The target is a heavy metal-binding protein from Bacillota.

Target sequence: MQKRVFQLNPLSCPTCAKKIETVLLKVDGVESAEVSFTSSKVNVAFEDTVDVTVLIDRIHRLGYRVLESKKA

Starting binder sequence: SKSPLDLAIDFIADVIQPLKSQEDPQAFVQKEGKSFIDLIKENFGDEEEGKEVAKMLKDFFGEVGKEKDREIILKKLSDFHEKLKKKKNS

Co-folded model of the target and the binder:
Amino acid sequence: MQKRVFQLNPLSCPTCAKKIETVLLKVDGVESAEVSFTSSKVNVAFEDTVDVTVLIDRIHRLGYRVLESKKA
Amino acid sequence: SKSPLDLAIDFIADVIQPLKSQEDPQAFVQKEGKSFIDLIKENFGDEEEGKEVAKMLKDFFGEVGKEKDREIILKKLSDFHEKLKKKKNS
């Protein structure tokens, strides 16, 4: 089980934060996803079989940029 | 693993603070309400809880979206937030 924190470019809307959460939770092996609207950080927990680059790509496809990725 | 009810509780909380500084609070609430209802329908529209939450949101935002006064909108959001939390704990 891995945990990552992604720093995004600033989010402009509360709905956007919830949309990112729902998209990440649909990825097989993601156990939890929490997006802070105010800090624009994604906290995600996922199984070791999940490629973190898949998670980043899903965020990019929604139109948001991952500026930094840190192991939690 | 988040339910549509959990998402709605978090969403309402996330709307309250920025609403305090919105130049047009009515427009902000209308836009966010519509966008979030669409999100719930898209992701949970086939589930009974998703349908129920979407209806609660539609009824609430249909009413609060007619309101122009920021302080009245904030009060209604706070009351609805408490209503949703009470539903989760019942």
């Amino acid at each position: 089980m891995q945990k990552r924190v992604f720093q995004l470019n600033p989010l402009s809307c509360p709905t956007c934060a919830k949309k990112i959460e729902t998209v990440l939770l649909k990825v097989d092996g993601v156990e939890s996803a929490e997006v802070s609207f105010t800090s624009s950080k994604v906290n995600v927990a996922f199984e070791d079989t999940v490629d973190v680059t898949v998670l980043i790509d899903r965020i990019h496809r929604l139109g948001y940029r991952v500026l930094e990725s840190k192991k939690a | 693993s988040k339910s549509p009810l959990d998402l709605a509780i978090d969403f309402i909380a996330d709307v309250i603070q920025p609403l305090k500084s919105q130049e047009d609070p009515q427009a902000f609430v209308q836009k966010e309400g519509k966008s979030f209802i669409d999100l719930i329908k898209e992701n949970f529209g086939d589930e009974e809880e998703g349908k129920e939450v979407a209806k609660m949101l539609k009824d609430f935002f249909g009413e609060v979206g007619k309101e122009k006064d920021r302080e009245i909108i904030l009060k209604k959001l706070s009351d609805f937030h408490e209503k949703l939390k009470k539903k989760k704990n019942s």

All structures and changes in binding described here come from computational modelling of the interface, and none has been measured.

## Candidate 1: position 35

Substituting S to K at position 35, in the binder's second helix, reduces predicted binding. Both side chains rest against target T15, and the lysine finds no additional partner. A long, charged residue may be awkward to accommodate so close to the target. The starting design remains the template.

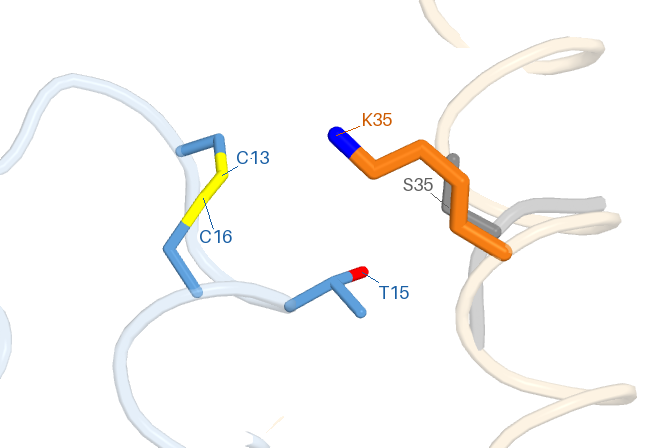
S to K at binder position 35 beside target C13, T15 and C16, with the old side chain gray, the new one orange and target residues blue. Each close-up shows one of several predicted models, with close polar atoms joined by dashes; the text goes by what most predictions agree on, which may be fewer bonds.

## Candidate 2: position 11

Predicted binding is improved by F to W at position 11, in the first helix. F11 packs against target P14 and T15. W11 keeps the P14 contact, reaches target K18 and now meets T15 through a hydrogen bond. The indole ring offers a broader surface and an NH donor that phenylalanine lacks, and either could account for the gain. This candidate becomes the template.

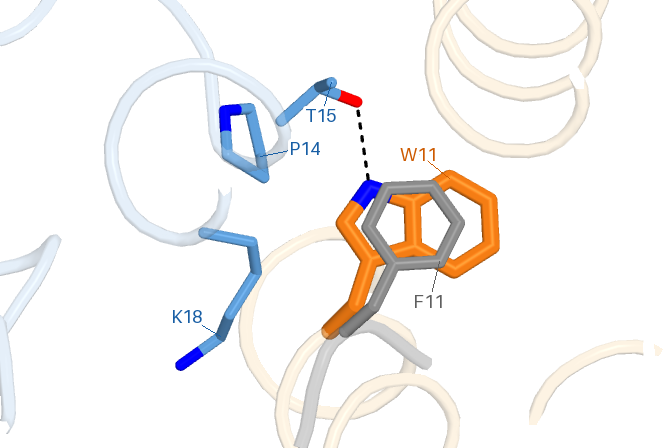
F to W at binder position 11, with target P14, T15 and K18.

## Candidate 3: position 14

With D to L at position 14, in the first helix, predicted binding is greatly reduced. Leucine touches the same target residues as aspartate, P14 and F37. Elsewhere, binder D10 gains a salt bridge to target K18 and binder E32 meets target C13, while binder L7 loses contact with K18. These shifts do not readily explain so large a drop, though the lost negative charge may matter near K18. The template keeps D14.

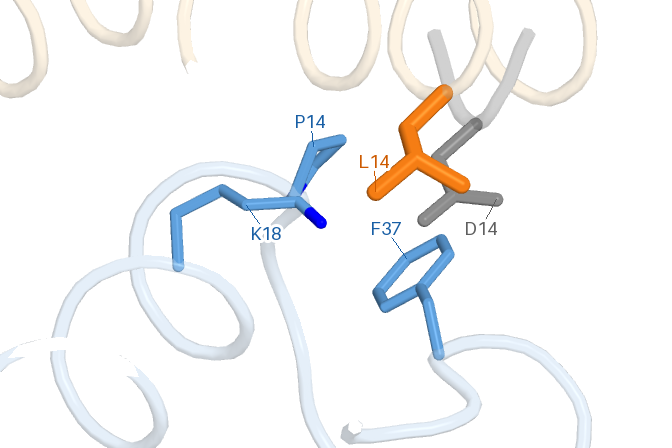
D to L at binder position 14, with target P14, K18 and F37.

## Candidate 4: position 31

The substitution K to A at position 31 leaves predicted binding essentially unchanged. Neither residue makes a lasting contact with the target from this point on the second helix, so shortening the side chain and removing its charge appear to cost little. The alanine is not carried forward.

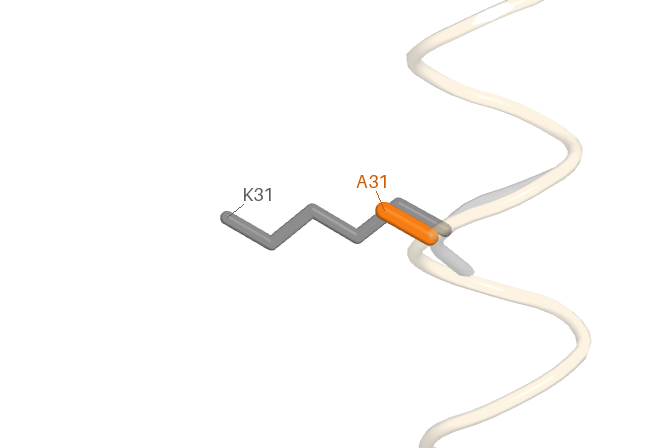
K to A at binder position 31, with no target residue near enough to be drawn.

## Candidate 5: position 43

Changing N to L at position 43, in the second helix, sharply reduces predicted binding. N43 lies against target T22 and hydrogen bonds to target K26. Leucine preserves the T22 contact but has no oxygen to accept a bond from the lysine. A new salt bridge between binder D14 and target K18 does not compensate, suggesting that the polar link to K26 is valuable. N43 is retained.

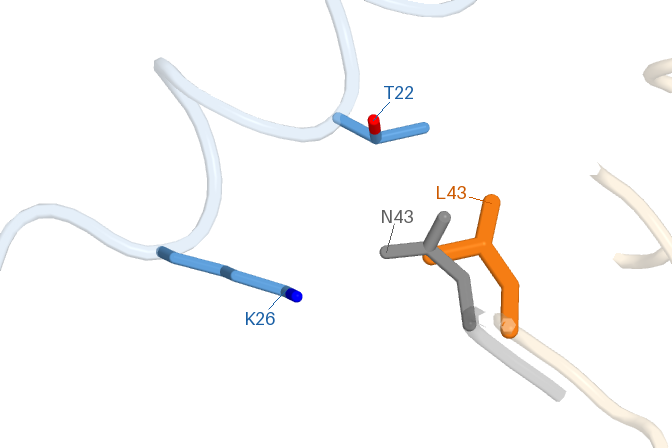
N to L at binder position 43, with target T22 and K26.

## Candidate 6: position 14

For D to N at position 14, predicted binding is strongly reduced. D14 sits against target P14 and F37, whereas the asparagine variant cannot be placed reliably on the target. Asparagine is nearly the same shape as aspartate but neutral. Together with the leucine result, this points to a role for the charge, perhaps attraction to target K18, although the template shows no steady salt bridge there. The aspartate stays.

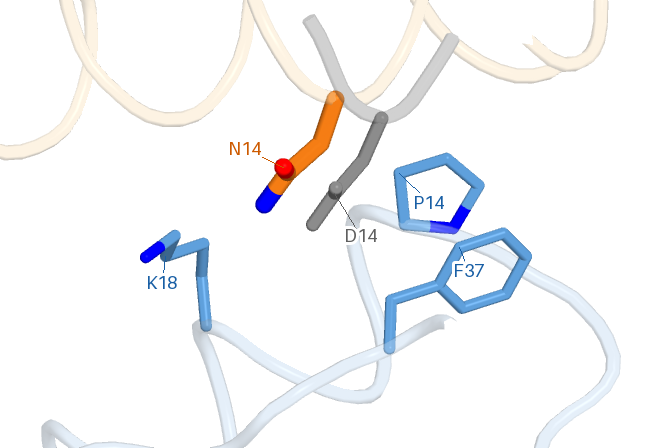
D to N at binder position 14, shown with target P14, K18 and F37.

## Candidate 7: position 10

Predicted binding is about the same after D to R at position 10, in the first helix. D10 only grazes target K18. R10 forms a salt bridge with target E21 but also brings its positive charge close to K18. Meanwhile, binder K2 moves away from K18 and touches target L25, and binder D14 pairs with K18. The attractions and repulsions may roughly cancel on this surface of mixed charge. The template is kept.

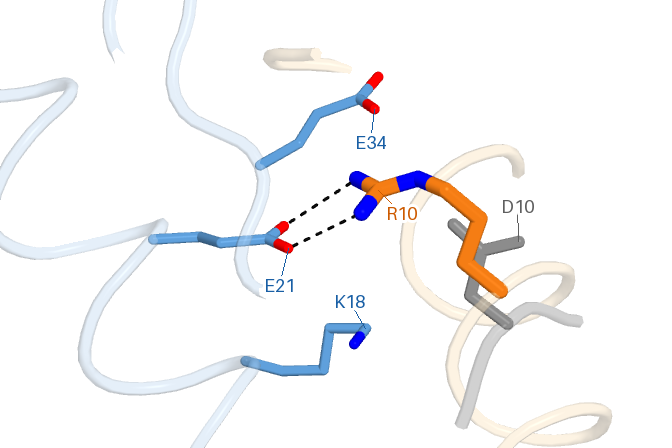
D to R at binder position 10, with target K18, E21 and E34.

## Candidate 8: position 32

A large reduction in predicted binding follows E to Q at position 32, in the second helix. E32 packs against target P14 and hydrogen bonds to both the side chain and the backbone of target T15. Q32 keeps the packing and the side-chain bond but loses the backbone bond, while binder S35 picks up a bond to T15. Target P14 and T15 lie at the start of a helix, where exposed backbone NH groups tend to favor a negative partner, so a neutral amide is probably a poor substitute. E32 remains in the template.

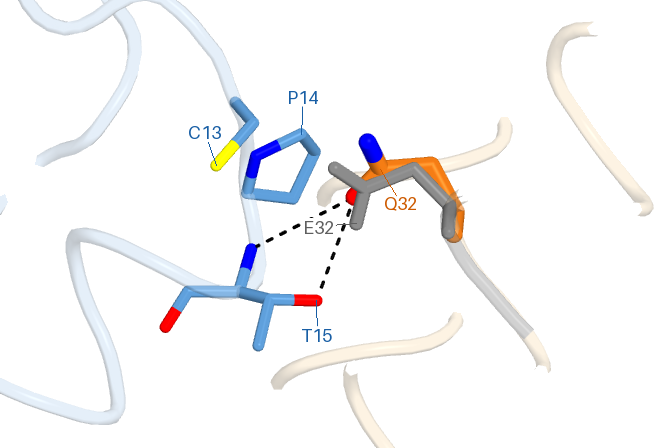
E to Q at binder position 32, with target C13, P14 and T15.

## Candidate 9: position 32

Substituting E to I at position 32 greatly reduces predicted binding. No dependable arrangement of the complex emerges, so new contacts cannot be assigned. The nonpolar, branched side chain cannot reproduce the glutamate's hydrogen bonds to target T15, a likely cause of the loss. The substitution is discarded.

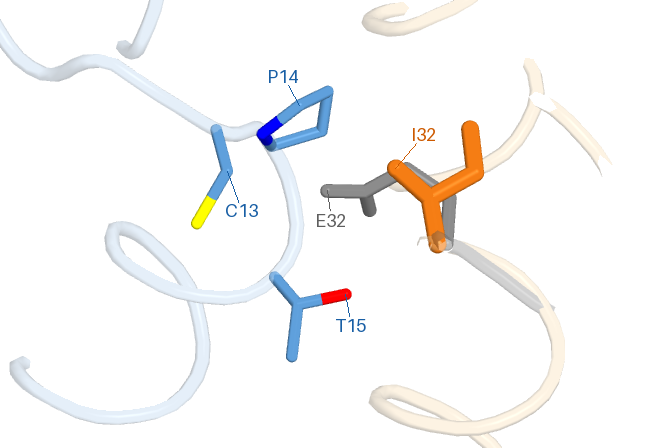
E to I at binder position 32, laid onto the template's pose, with target C13, P14 and T15.

## Candidate 10: position 32

With E to D at position 32, predicted binding is reduced, though less severely than with glutamine or isoleucine. D32 retains the contact with target P14 and the bonds to the side chain and backbone of target T15, and its own backbone also bonds to T15. The contacts alone therefore do not explain the decline. The carboxylate seems to preserve much of the interaction, but a shorter side chain may need a less comfortable approach to deliver it. The template keeps glutamate.

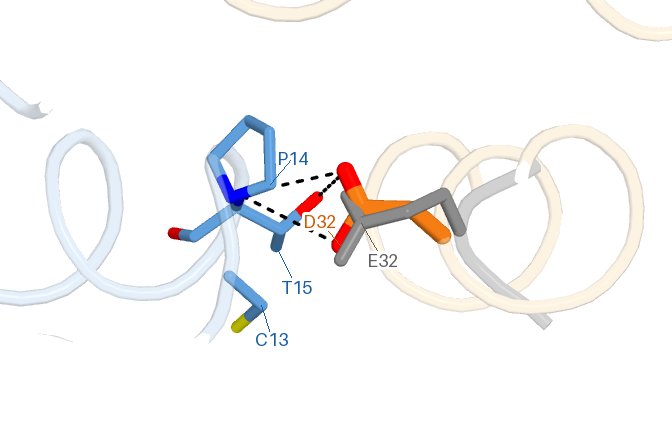
E to D at binder position 32, shown with target C13, P14 and T15.

## Candidate 11: position 32

Predicted binding is markedly reduced by E to S at position 32. Serine gives up the packing against target P14 and the bonds that the glutamate side chain made, holding target T15 only through the binder backbone. Binder W11 now packs against T15 and binder S35 hydrogen bonds to it, without making up the loss. A small hydroxyl apparently supplies neither the reach nor the charge needed. Serine is not adopted.

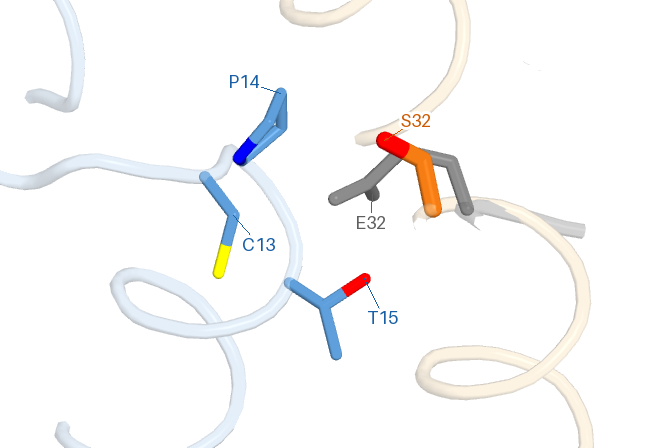
E to S at binder position 32, with target C13, P14 and T15.

## Candidate 12: position 35

The substitution S to A at position 35 leaves predicted binding effectively unchanged. Alanine rests against target T15 as serine does, so the hydroxyl appears dispensable. Set beside the lysine result, this suggests that a small side chain matters more here than hydrogen bonding. The template continues with S35.

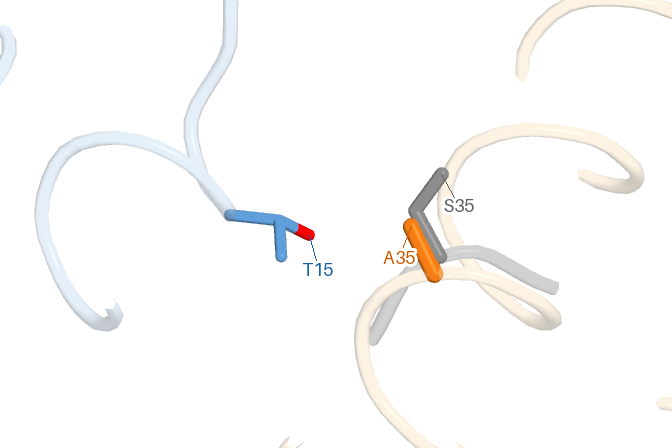
S to A at binder position 35, with target T15.

## Candidate 13: position 32

Changing E to L at position 32 gives greatly reduced predicted binding. As with isoleucine, the model finds no convincing placement for the binder. Leucine is well suited to helices, so the shared problem is more plausibly the absence of an acidic group to bond with target T15 than a disturbed helix. E32 is retained.

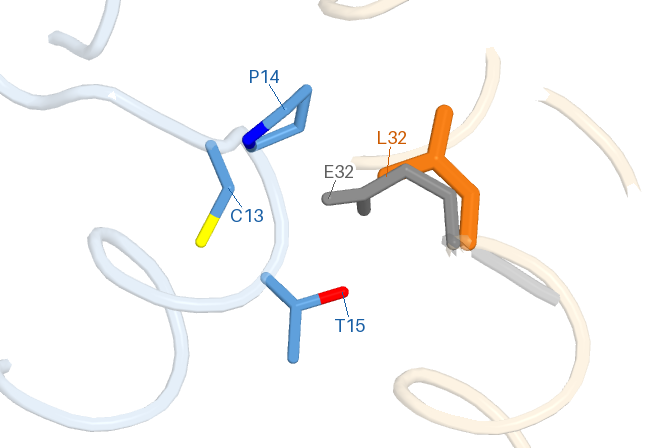
E to L at binder position 32, laid onto the template's pose, with target C13, P14 and T15.

## Candidate 14: position 36

For F to Y at position 36, in the second helix, predicted binding is reduced. F36 packs against target T15 and K18, while Y36 touches only K18. The added hydroxyl gains no hydrogen bond to the target and may push the ring away from its seat on T15. The template keeps phenylalanine.

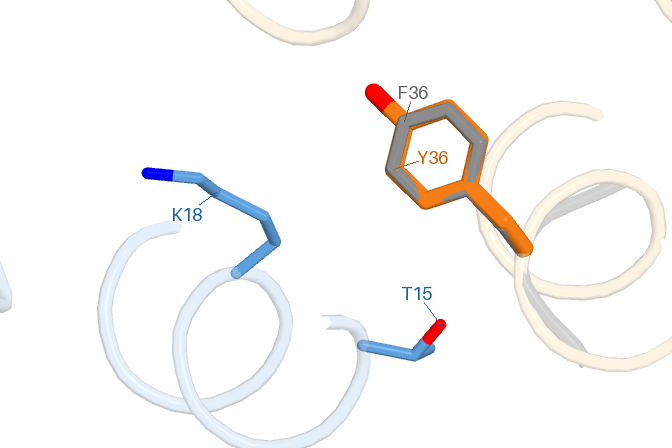
F to Y at binder position 36, with target T15 and K18.

## Candidate 15: position 39

Predicted binding is steeply reduced by S in place of leucine, the substitution L to S at position 39. From the second helix, L39 lies against target T15, K18 and K19, whereas the serine variant has no well-defined bound position. Lysines have long hydrocarbon stems that offer a nonpolar surface, and serine is probably too small and polar to cover them. L39 stays.

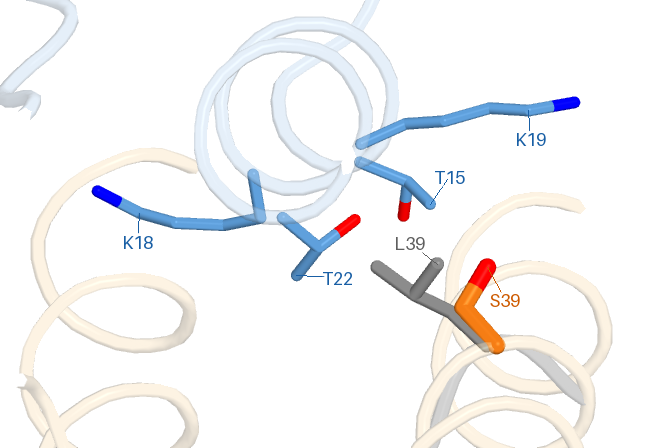
L to S at binder position 39, laid onto the template's pose, with target T15, K18, K19 and T22.

## Candidate 16: position 18

Substituting P to A at position 18, in the first helix, improves predicted binding. Both residues pack against target F37, so the contacts do not explain the gain. Proline lacks the backbone NH needed for regular helical hydrogen bonding, and alanine may let the helix settle into a better shape while keeping a small nonpolar group against the ring. This candidate, which also carries W11, becomes the template.

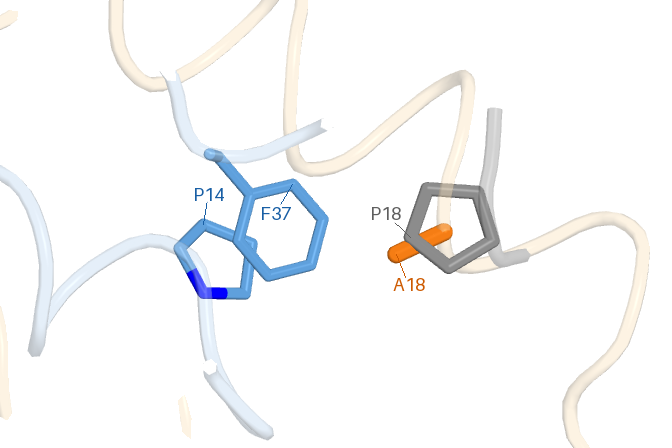
P to A at binder position 18, with target P14 and F37.

## Candidate 17: position 39

With L to F at position 39, predicted binding is reduced. In the current template, L39 packs against target K18 and K19. Phenylalanine keeps these contacts and extends to target T15 and T22. Touching more of the target does not ensure a better fit, and the rigid ring may crowd a space that leucine fills comfortably. The substitution is not carried forward.

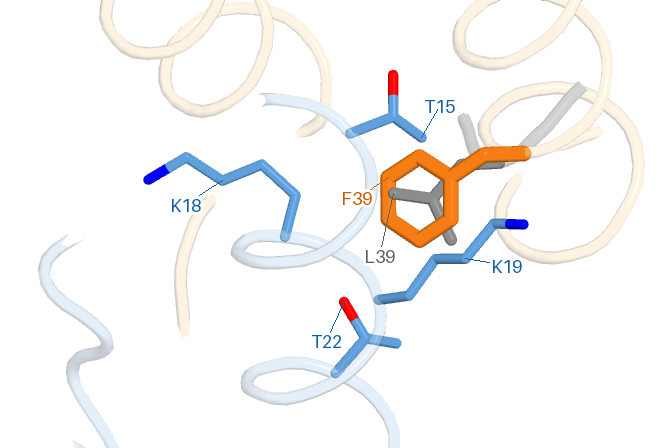
L to F at binder position 39, with target T15, K18, K19 and T22.

## Candidate 18: position 39

The substitution L to E at position 39 greatly reduces predicted binding. E39 keeps the contact with target K19 and hydrogen bonds to target T22, but no longer packs against target K18 and forms no salt bridge with either lysine. As with serine, the likely cost is the loss of nonpolar cover over the lysine stems. The template keeps leucine.

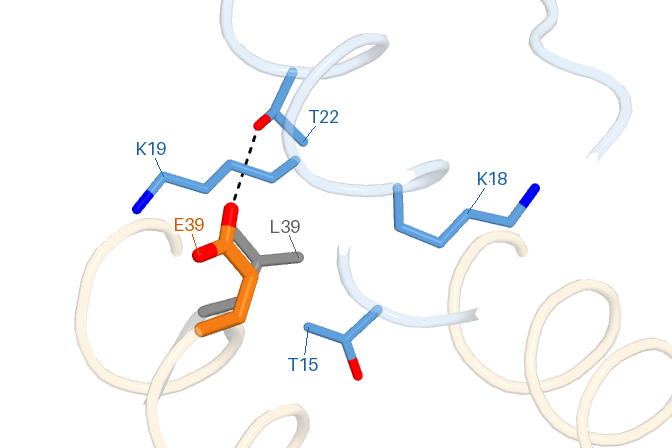
L to E at binder position 39, shown with target T15, K18, K19 and T22.

## Final design and interface preferences

The best design overall is candidate 16, which combines F to W at position 11 with P to A at position 18. Its predicted binding is greatly improved over the starting design, and its interface is modelled with confidence.

Final binder sequence: SKSPLDLAIDWIADVIQALKSQEDPQAFVQKEGKSFIDLIKENFGDEEEGKEVAKMLKDFFGEVGKEKDREIILKKLSDFHEKLKKKKNS

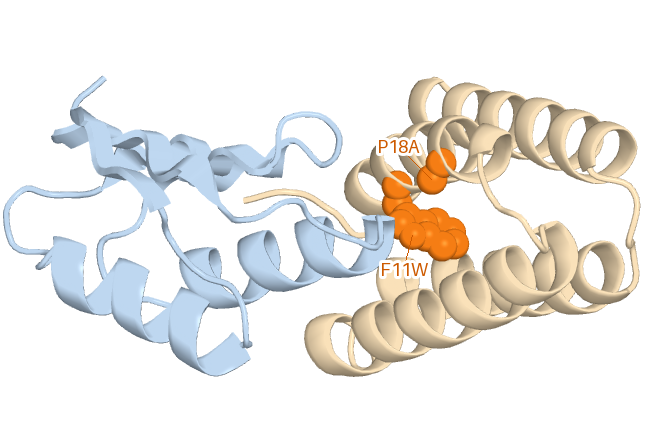
The whole final complex, with the target pale blue, the binder pale orange and the side chains that differ from the start as orange spheres.

The predictions favor a binder that surrounds target P14, T15 and K18 with nonpolar side chains and precisely placed polar groups. At binder position 32 they favor glutamate, bonded to the side chain and backbone of target T15. Aspartate is a weaker substitute, and every neutral replacement tried is far poorer. They also favor aspartate at binder position 14, beside target P14 and F37, and a hydrogen bond acceptor such as asparagine at position 43, facing target K26.

For packing, the preferred binder residues are tryptophan at position 11, which also bonds to target T15, phenylalanine at 36 and leucine at 39, all against target K18. Small residues suit the margins, with alanine at 18 beside target F37 and serine or alanine at 35 beside target T15. Binder positions 10 and 31 tolerate the changes tried. Binder K2, L7, V15 and F28 also touch the target, but their preferences are untested.

The predictions argue against removing the binder's charge at position 14 or 32, and against leucine at 43, proline at 18, lysine at 35 or tyrosine at 36. At position 39 they favor a medium-sized aliphatic side chain over an aromatic, small polar or acidic one, even though the neighboring target residues are lysines.